# Editing an antibody Fv against a dynein light chain

The binder, an antibody Fv, covers a largely helical face of the dynein light chain from Panagrolaimidae, together with a loop near its N terminus. This surface mixes charged side chains with aromatic and aliphatic ones.

Target sequence: MAPKVDTKPMIETSDMPKPMRDHAMRFVEPLILQQMSDDELANQLREAFDKAYGRGWNCLVGRDFGAYVQHEPRTLAFFYVDRTAVMIFKAK

Starting Fv: VH: EVQLVQSGAEVKKPGSSVKVSCKASGYTFSDDDMNWVRQAPGQGLEWMGEIIEVLDFEFYAQKFQGRVTITADKSTSTAYMELSSLRSEDTAVYYCARFEYTDDTSYSFDYWGQGTTVTVSS VL: DIQMTQSPSSLSASVGDRVTITCRISENYKKDLAWYQQKPGKAPKLLIYAADKLADGVPSRFSGSGSGTDFTLTISSLQPEDFATYYCQHNGITTSTFGQGTKLEIK

Predicted starting complex, target first:
């Protein structure tokens, strides 16, 4: 009953290497618990990935949405933390 | 085999700082997160903070916010924990521990360093 | 903040006994729970992860159970090497906290 975030991520789809995907999930979890806005969360994750893995990352954050994107091989992660959907990928 | 080897024991005066190192081997350093946990004499375990090395992202227990800094040097596979403004209550054994992503949804500290004793005395 | 309370804080038992240690989380929280064993002068050792999964190299007499707010570590037949302090831990993103510990002593 208490309004708690279930922080166990649910992976919708991903071809991203496991360590890379897991770091994305670990990064966003505390920010979601802090109730960061969707657009700020997307920008923060995108910036962290640009810095760590080279430029060109895109990130979408929201609620129950569907998406299909053309992306570079091994760059897509789409997962939920509680009710927040996060998609990160490198286009083309 | 995974090994975490910490720097040696330290004796410090109140008000000073200590920096403990933790050198990792046997795995890809950036694949897992490093955590710091301390244990005062006769007391339980106390989590201090975590670093996600590859993303340069760290977060700390509220109790230590402002006094602790956790860093990593990817080129040497070494994590560091620095605690400033030391008090006698900071006398403890300080451990580094690897945060393992076991299943997609499960986490644990599967490997621990041997511990570094820090004694703060006047 | 999430608090973890272990019960009992200390326990005396004999070799061969079945021992049960409990861990209660103060809020209704669905995080995984781990159990650690620590012997004097040594770093903690992982026993159980994901509430009920045995870590590599850990004897099968150790088992974990529970979900939600209540979790249990059981040693089915206590051995001399099992006298130690046991800690539960959750790895919540905003906090990573340990229980206060349960000291298991020889009777």
């Amino acid at each position: 009953m208490a309004p708690k975030v279930d922080t166990k991520p649910m992976i919708e789809t991903s071809d991203m290497p496991k360590p890379m995907r897991d770091h994305a999930m670990r990064f966003v979890e505390p920010l979601i618990l802090q109730q960061m806005s969707d657009d700020e969360l997307a920008n923060q994750l995108r910036e962290a990935f640009d810095k760590a893995y080279g430029r060109g990352w895109n990130c979408l954050v929201g609620r129950d949405f569907g998406a299909y994107v053309q992306h570079e091989p091994r760059t897509l992660a789409f997962f939920y933390v509680d009710r927040t959907a996060v998609m990160i990928f490198k286009a083309k | 085999e995974v090994q975490l080897v910490q720097s040696g024991a330290e004796v410090k005066k109140p008000g000073s700082s200590v920096k403990v190192s933790c050198k990792a081997s046997g795995y890809t350093f950036s694949d897992d997160d490093m955590n710091w946990v301390r244990q005062a004499p006769g007391q339980g375990l106390e989590w201090m903070g975590e670093i996600i090395e590859v993303l340069d992202f760290e977060f700390y227990a509220q109790k230590f916010q402002g006094r602790v800094t956790i860093t990593a040097d990817k080129s040497t596979s070494t994590a560091y924990m620095e605690l400033s403004s030391l008090r006698s209550e900071d006398t403890a054994v300080y451990y580094c521990a690897r945060f393992e992503y076991t299943d997609d949804t499960s986490y644990s500290f599967d490997y621990w360093g041997q511990g570094t004793t820090v004694t703060v005395s006047s | 903040d999430i608090q973890m309370t272990q019960s009992p804080s200390s326990l005396s038992a004999s070799v061969g006994d079945r021992v049960t240690i409990t861990c209660r989380i103060s809020e209704n929280y669905k995080k995984d729970l781990a159990w650690y064993q620590q012997k004097p002068g040594k770093a903690p050792k992982l026993l159980i992860y994901a509430a009920d999964k045995l870590a590599d190299g850990v004897p099968s007499r150790f088992s974990g159970s529970g979900s939600g707010t209540d979790f249990t570590l059981t040693i089915s037949s206590l051995q001399p090497e099992d006298f130690a302090t046991y800690y539960c831990q959750h790895n919540g993103i905003t906090t990573s906290t340990f229980g206060q510990g349960t000291k298991l002593e020889i009777k």

All structures and binding outcomes here are computer predictions, based on a model's assessment of the interface rather than on measurement. HC and LC mark the binder's heavy and light chains, and numbering is sequential along each chain. Each candidate is compared with its parent, the best design so far.

At the start, CDR-H2 lies against target H23, F27 and P30, while HC E50 forms a salt bridge with target R26.

## HC D33N + HC F99L

Together, HC D33N in CDR-H1 and HC F99L in CDR-H3 are expected to enhance affinity, and both are carried forward. HC D33 hydrogen-bonds to target H23 and HC F99 rests against target R26, whereas their replacements only graze the target. HC Y107 now meets R26, so the smaller leucine may let the loop resettle, although the two edits' effects cannot be separated.

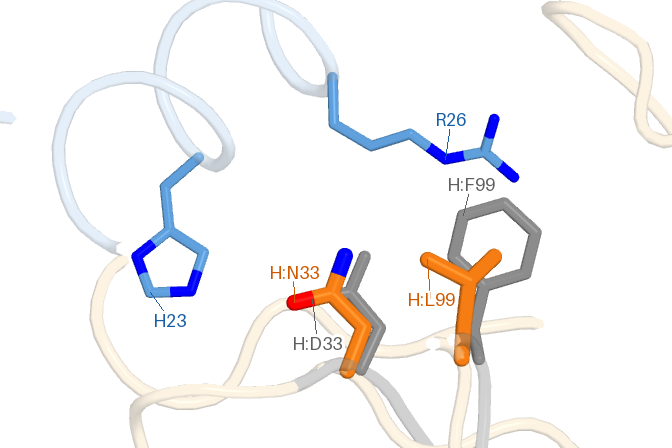
HC D33N + HC F99L beside target H23 and R26, with old side chains gray, new ones orange and target residues blue. Only one of the repeated predictions is pictured each time, with dashes for its possible hydrogen bonds; the discussion ignores those that don't recur across predictions.

## HC Y107V + LC K30I

Predicted affinity is about the same with HC Y107V + LC K30I, and the parent stays. In CDR-H3, valine gives up the tyrosine's packing against target R26 and its hydrogen bond to target E29. In CDR-L1, isoleucine loses the lysine's salt bridge to E29 but removes a positive charge near R26. That relief, and new contact between HC Y101 and R26, may offset the losses.

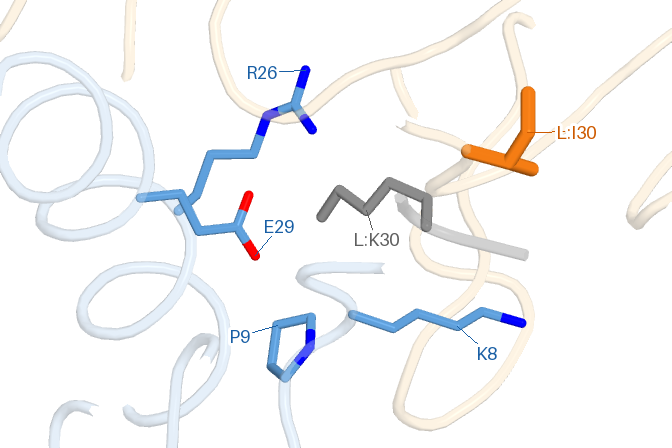
LC K30I with target K8, P9, R26 and E29.

## HC F57W + HC Y107H

HC F57W + HC Y107H brings a large predicted loss and is dropped. In the parent, HC F57 of CDR-H2 lies against target F27 and P30, and HC Y107 engages target R26 and E29. The candidate cannot be placed reliably on the target, so crowding by the larger tryptophan is only one possible cause.

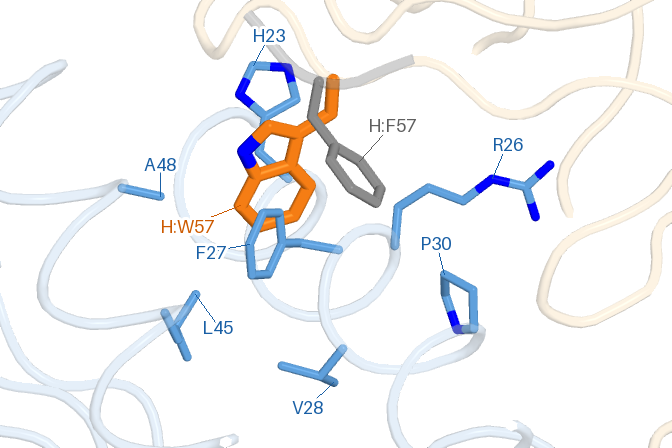
HC F57W overlaid on the parent's pose, near target F27 and P30.

## HC Y107K

Alone, HC Y107K leaves expected affinity essentially unchanged and is not kept. Lysine replaces the hydrogen bond to target E29 with a salt bridge, but puts a positive charge beside target R26, where the ring used to pack. Attraction and repulsion plausibly cancel.

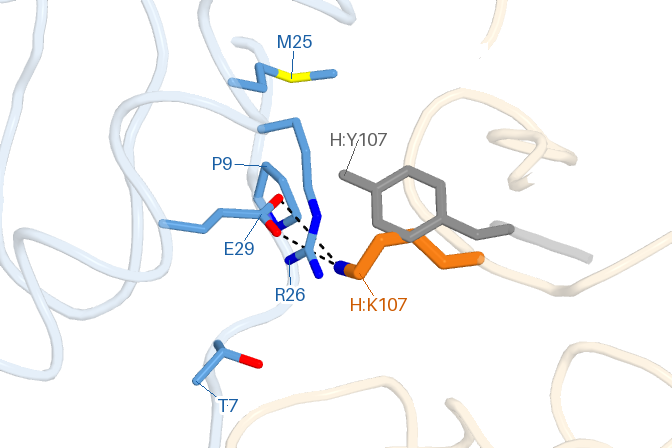
HC Y107K with target M25, R26 and E29.

## HC L55I + LC N91H

Combining HC L55I with LC N91H is expected to reduce affinity sharply, so the parent stands. HC L55 in CDR-H2 nestles among target H23, F27, A48 and F49, while LC N91 in CDR-L3 has no consistent partner. No dependable binding mode emerges for the candidate. A β-branched isoleucine may fit the leucine's site poorly, but the bulkier histidine could also be responsible.

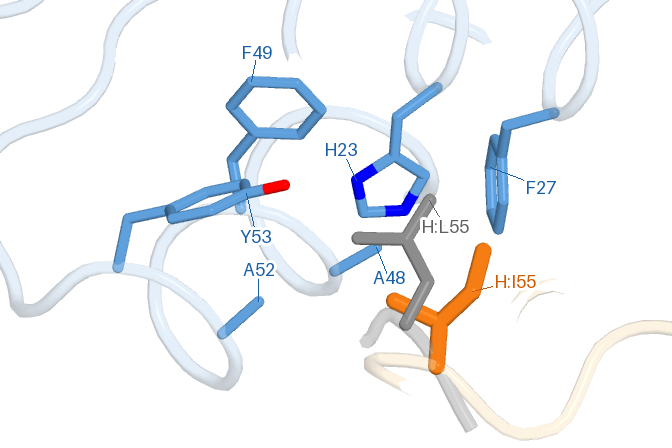
HC L55I among target H23, F27, A48 and F49.

## HC F57L + LC Y29R

A large predicted loss rules out HC F57L + LC Y29R. The first edit removes the aromatic ring from target F27 and P30, and the second alters a CDR-L1 residue whose backbone hydrogen-bonds to that of target T7. Leucine may cover the patch less well, though the modelled complex is too uncertain to show this.

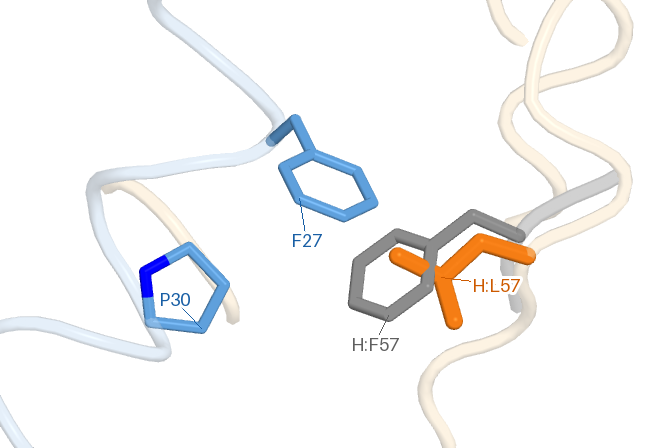
HC F57L superposed on the parent's pose, with target F27 and P30.

## HC T105V + LC Y29I

HC T105V + LC Y29I makes little difference to predicted affinity and is set aside. HC T105 in CDR-H3 leans on target K8, whereas valine only brushes K8 and M25 of the target. LC I29 loses the backbone bond to target T7. Elsewhere, a new salt bridge from LC D32 to target K8 may compensate for one lost between HC D104 and target R21.

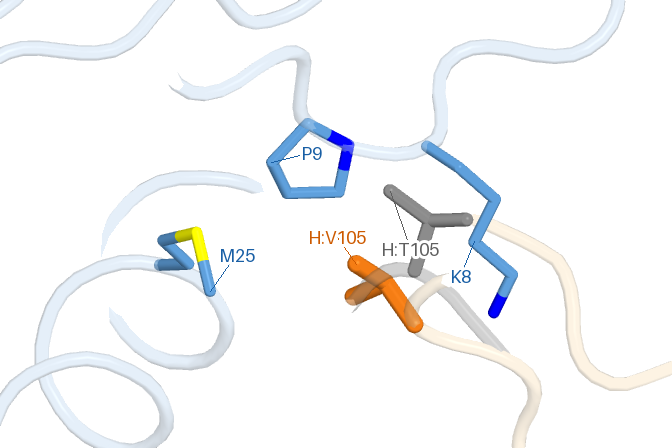
HC T105V with target K8, P9 and M25.

## LC E27M

Neither gain nor loss is predicted for LC E27M, and the parent is retained. This CDR-L1 glutamate only skims target K4 in the parent, and methionine finds no lasting contact, consistent with a peripheral position.

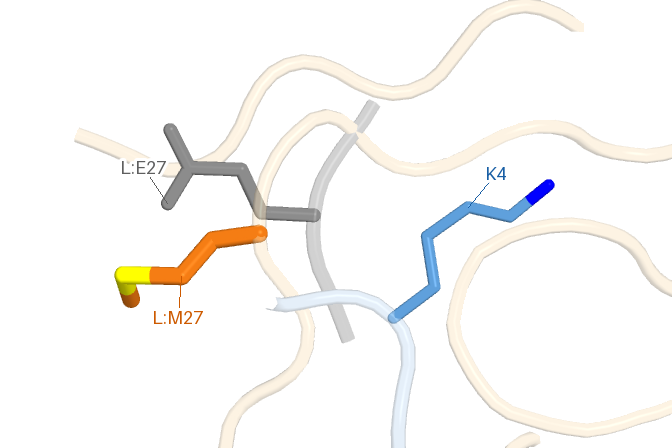
LC E27M with target K4.

## HC D103E + HC T105V

The CDR-H3 pair HC D103E + HC T105V yields a predicted gain and becomes the parent. HC D103 has marginal contact with target K18, and the glutamate has no steady partner. Valine exchanges the threonine's contact with target K8 for target P9, I11 and M25, a nonpolar group suited to a methyl in place of a hydroxyl. HC D104 also changes partners, leaving target I11 and R21 for a backbone hydrogen bond with K8.

Valine does not pack this way when paired with LC Y29I, so the benefit may depend on how the loop sits, and neither edit earns sole credit.

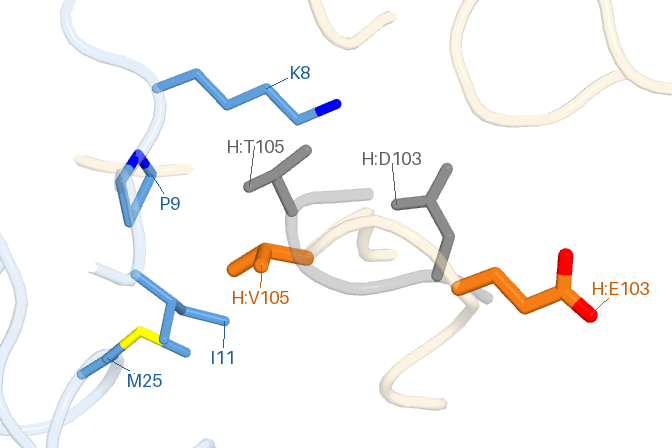
HC D103E + HC T105V with target K8, P9, I11 and M25.

## LC Y29R + LC K30R

With LC Y29R + LC K30R, expected affinity holds level, and neither edit is adopted. LC R29 still hydrogen-bonds to target T7 but brings like charge near target K8. LC R30 remains against K8 while the salt bridge moves from target E29 to target D6. These look like even trades.

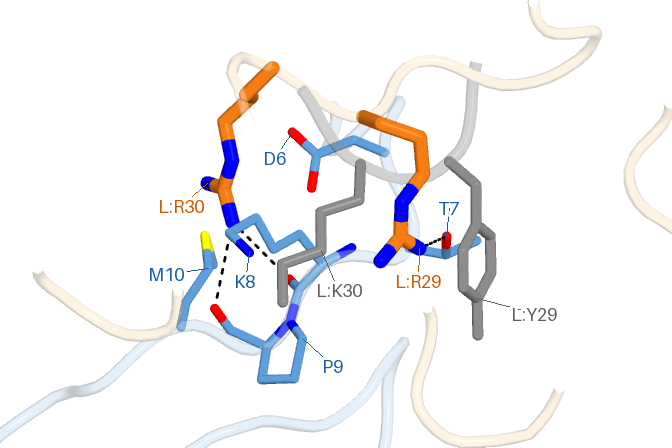
LC Y29R + LC K30R near target D6, T7 and K8, with the parent laid onto the new pose.

## HC N33R + HC F57L

HC N33R + HC F57L is expected to reduce affinity greatly and is discarded. In the parent, HC N33 sits just within reach of target H23 and R26, and HC F57 covers target F27, P30 and L31. The candidate has no trustworthy placement. Arginine may repel R26, but every candidate replacing HC F57 so far fares badly, which suggests that its ring matters.

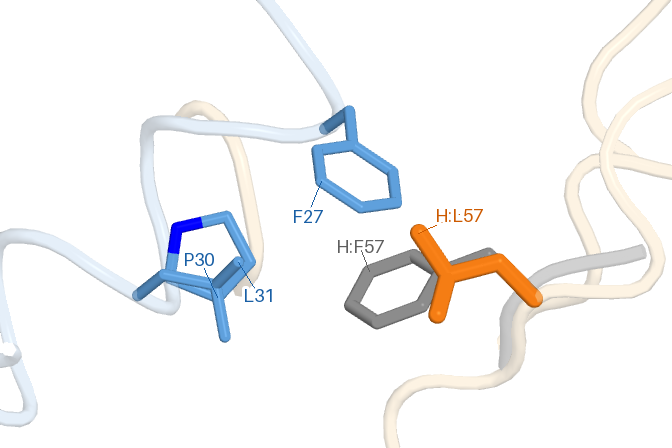
HC F57L overlaid on the parent's pose, with target F27, P30 and L31.

## LC N91D

The single edit LC N91D is expected to enhance affinity and is carried forward. In the current parent, this CDR-L3 asparagine hydrogen-bonds to target R26. Aspartate, almost identical in shape, turns that contact into a salt bridge. The attraction apparently outweighs the nearby negative charge of target E29.

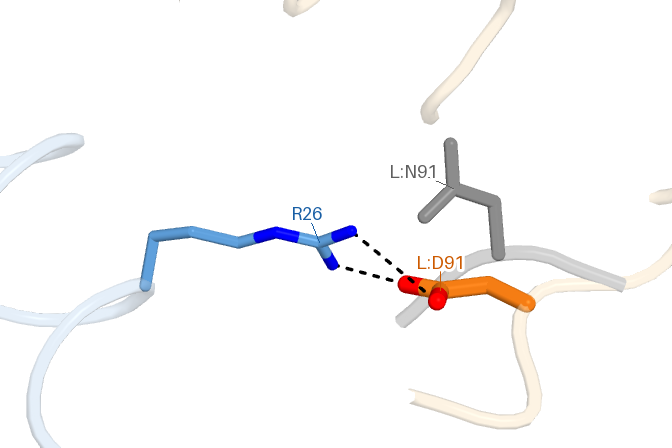
LC N91D with target R26.

## HC D31G + HC Y101F

A predicted loss follows HC D31G + HC Y101F, leaving the parent in place. Glycine in CDR-H1 gives up contact with target P19, and neighbouring HC S30 loses its backbone hydrogen bond with target H23. In CDR-H3, phenylalanine preserves the tyrosine's contacts with target K18, D22 and R26 and adds H23. A loosened CDR-H1 is a plausible cause, though the edits are not tested apart and CDR-L1 also loses contacts with target D6 and T7.

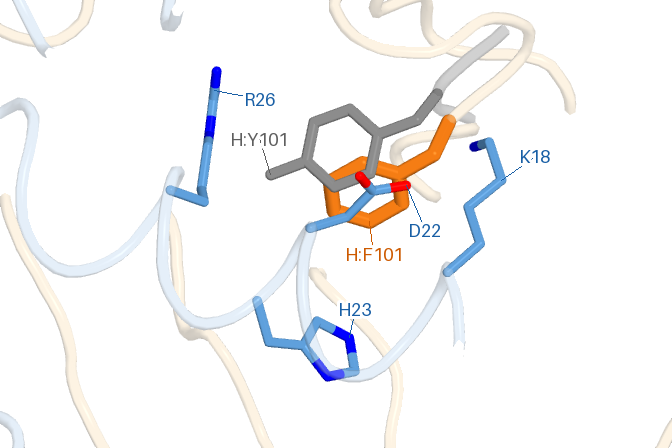
HC Y101F with target K18, D22, H23 and R26.

## HC L99I + LC D91Y

For HC L99I + LC D91Y the predicted loss is large, and the candidate is rejected. HC L99 has only slight contact with target R26, whereas LC D91 pairs with its charge. Tyrosine removes that attraction and adds bulk. This may explain the result, but the new arrangement is uncertain and isoleucine could contribute.

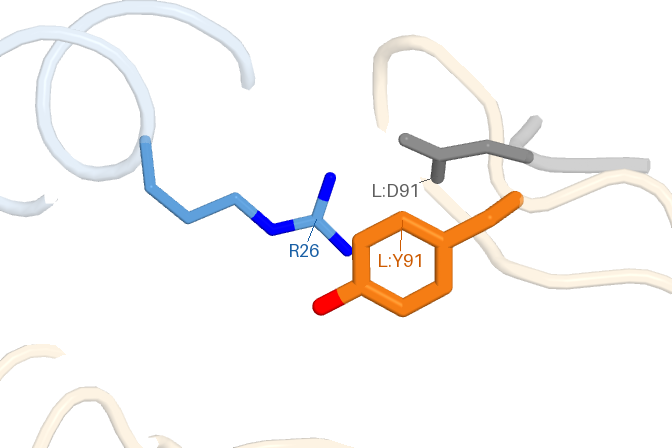
LC D91Y superposed on the parent's pose, beside target R26.

## HC D56E

HC D56E has no appreciable effect on predicted affinity and is not retained. The CDR-H2 aspartate scarcely reaches target K51, while the longer glutamate forms a salt bridge with it. The contacts do not explain why this brings no benefit.

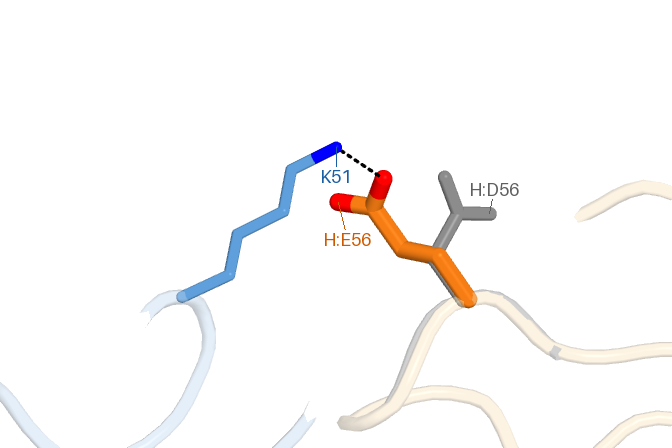
HC D56E with target K51.

## HC D33N + HC F99L + HC D103E + HC T105V + LC N91D

The best design carries these five edits, with a large predicted gain over the start and a confidently modelled interface.

Final Fv: VH: EVQLVQSGAEVKKPGSSVKVSCKASGYTFSDDNMNWVRQAPGQGLEWMGEIIEVLDFEFYAQKFQGRVTITADKSTSTAYMELSSLRSEDTAVYYCARLEYTEDVSYSFDYWGQGTTVTVSS VL: DIQMTQSPSSLSASVGDRVTITCRISENYKKDLAWYQQKPGKAPKLLIYAADKLADGVPSRFSGSGSGTDFTLTISSLQPEDFATYYCQHDGITTSTFGQGTKLEIK

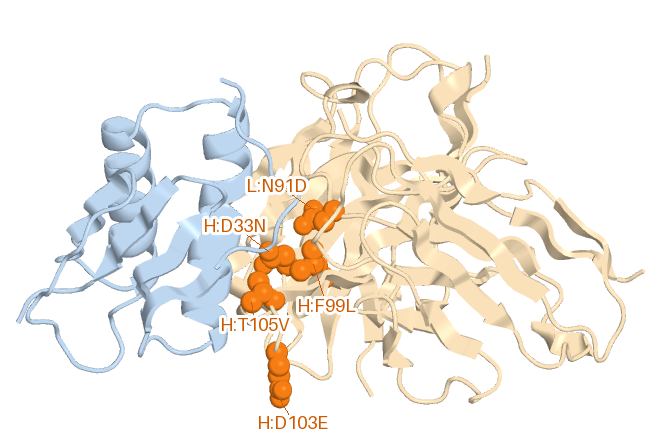
The final complex, with the target pale blue, the binder pale orange and side chains that differ from the start as orange spheres.

## What this target wants from a binder

The predictions favor a hydrophobic CDR-H2, with HC I52, V54, L55 and F57 covering the helical surface around target H23, F27 and P30. Leucine at HC 55 and phenylalanine at HC 57 are best preserved, although the evidence comes from paired edits.

Around target R26, they favor acidic partners at HC E50 and LC D91, the latter being the only predicted gain traced to a single edit. Asparagine at HC 33 and leucine at HC 99 are favored as a pair. So are glutamate at HC 103 and valine at HC 105, with the valine against target P9 and M25.

The predictions argue for avoiding rings at LC 91, arginine at HC 33 and glycine at HC 31, each seen only alongside another edit. An added salt bridge is not enough by itself: those from HC 56 and HC 107 bring no expected gain, whereas a compact acid facing target R26 does.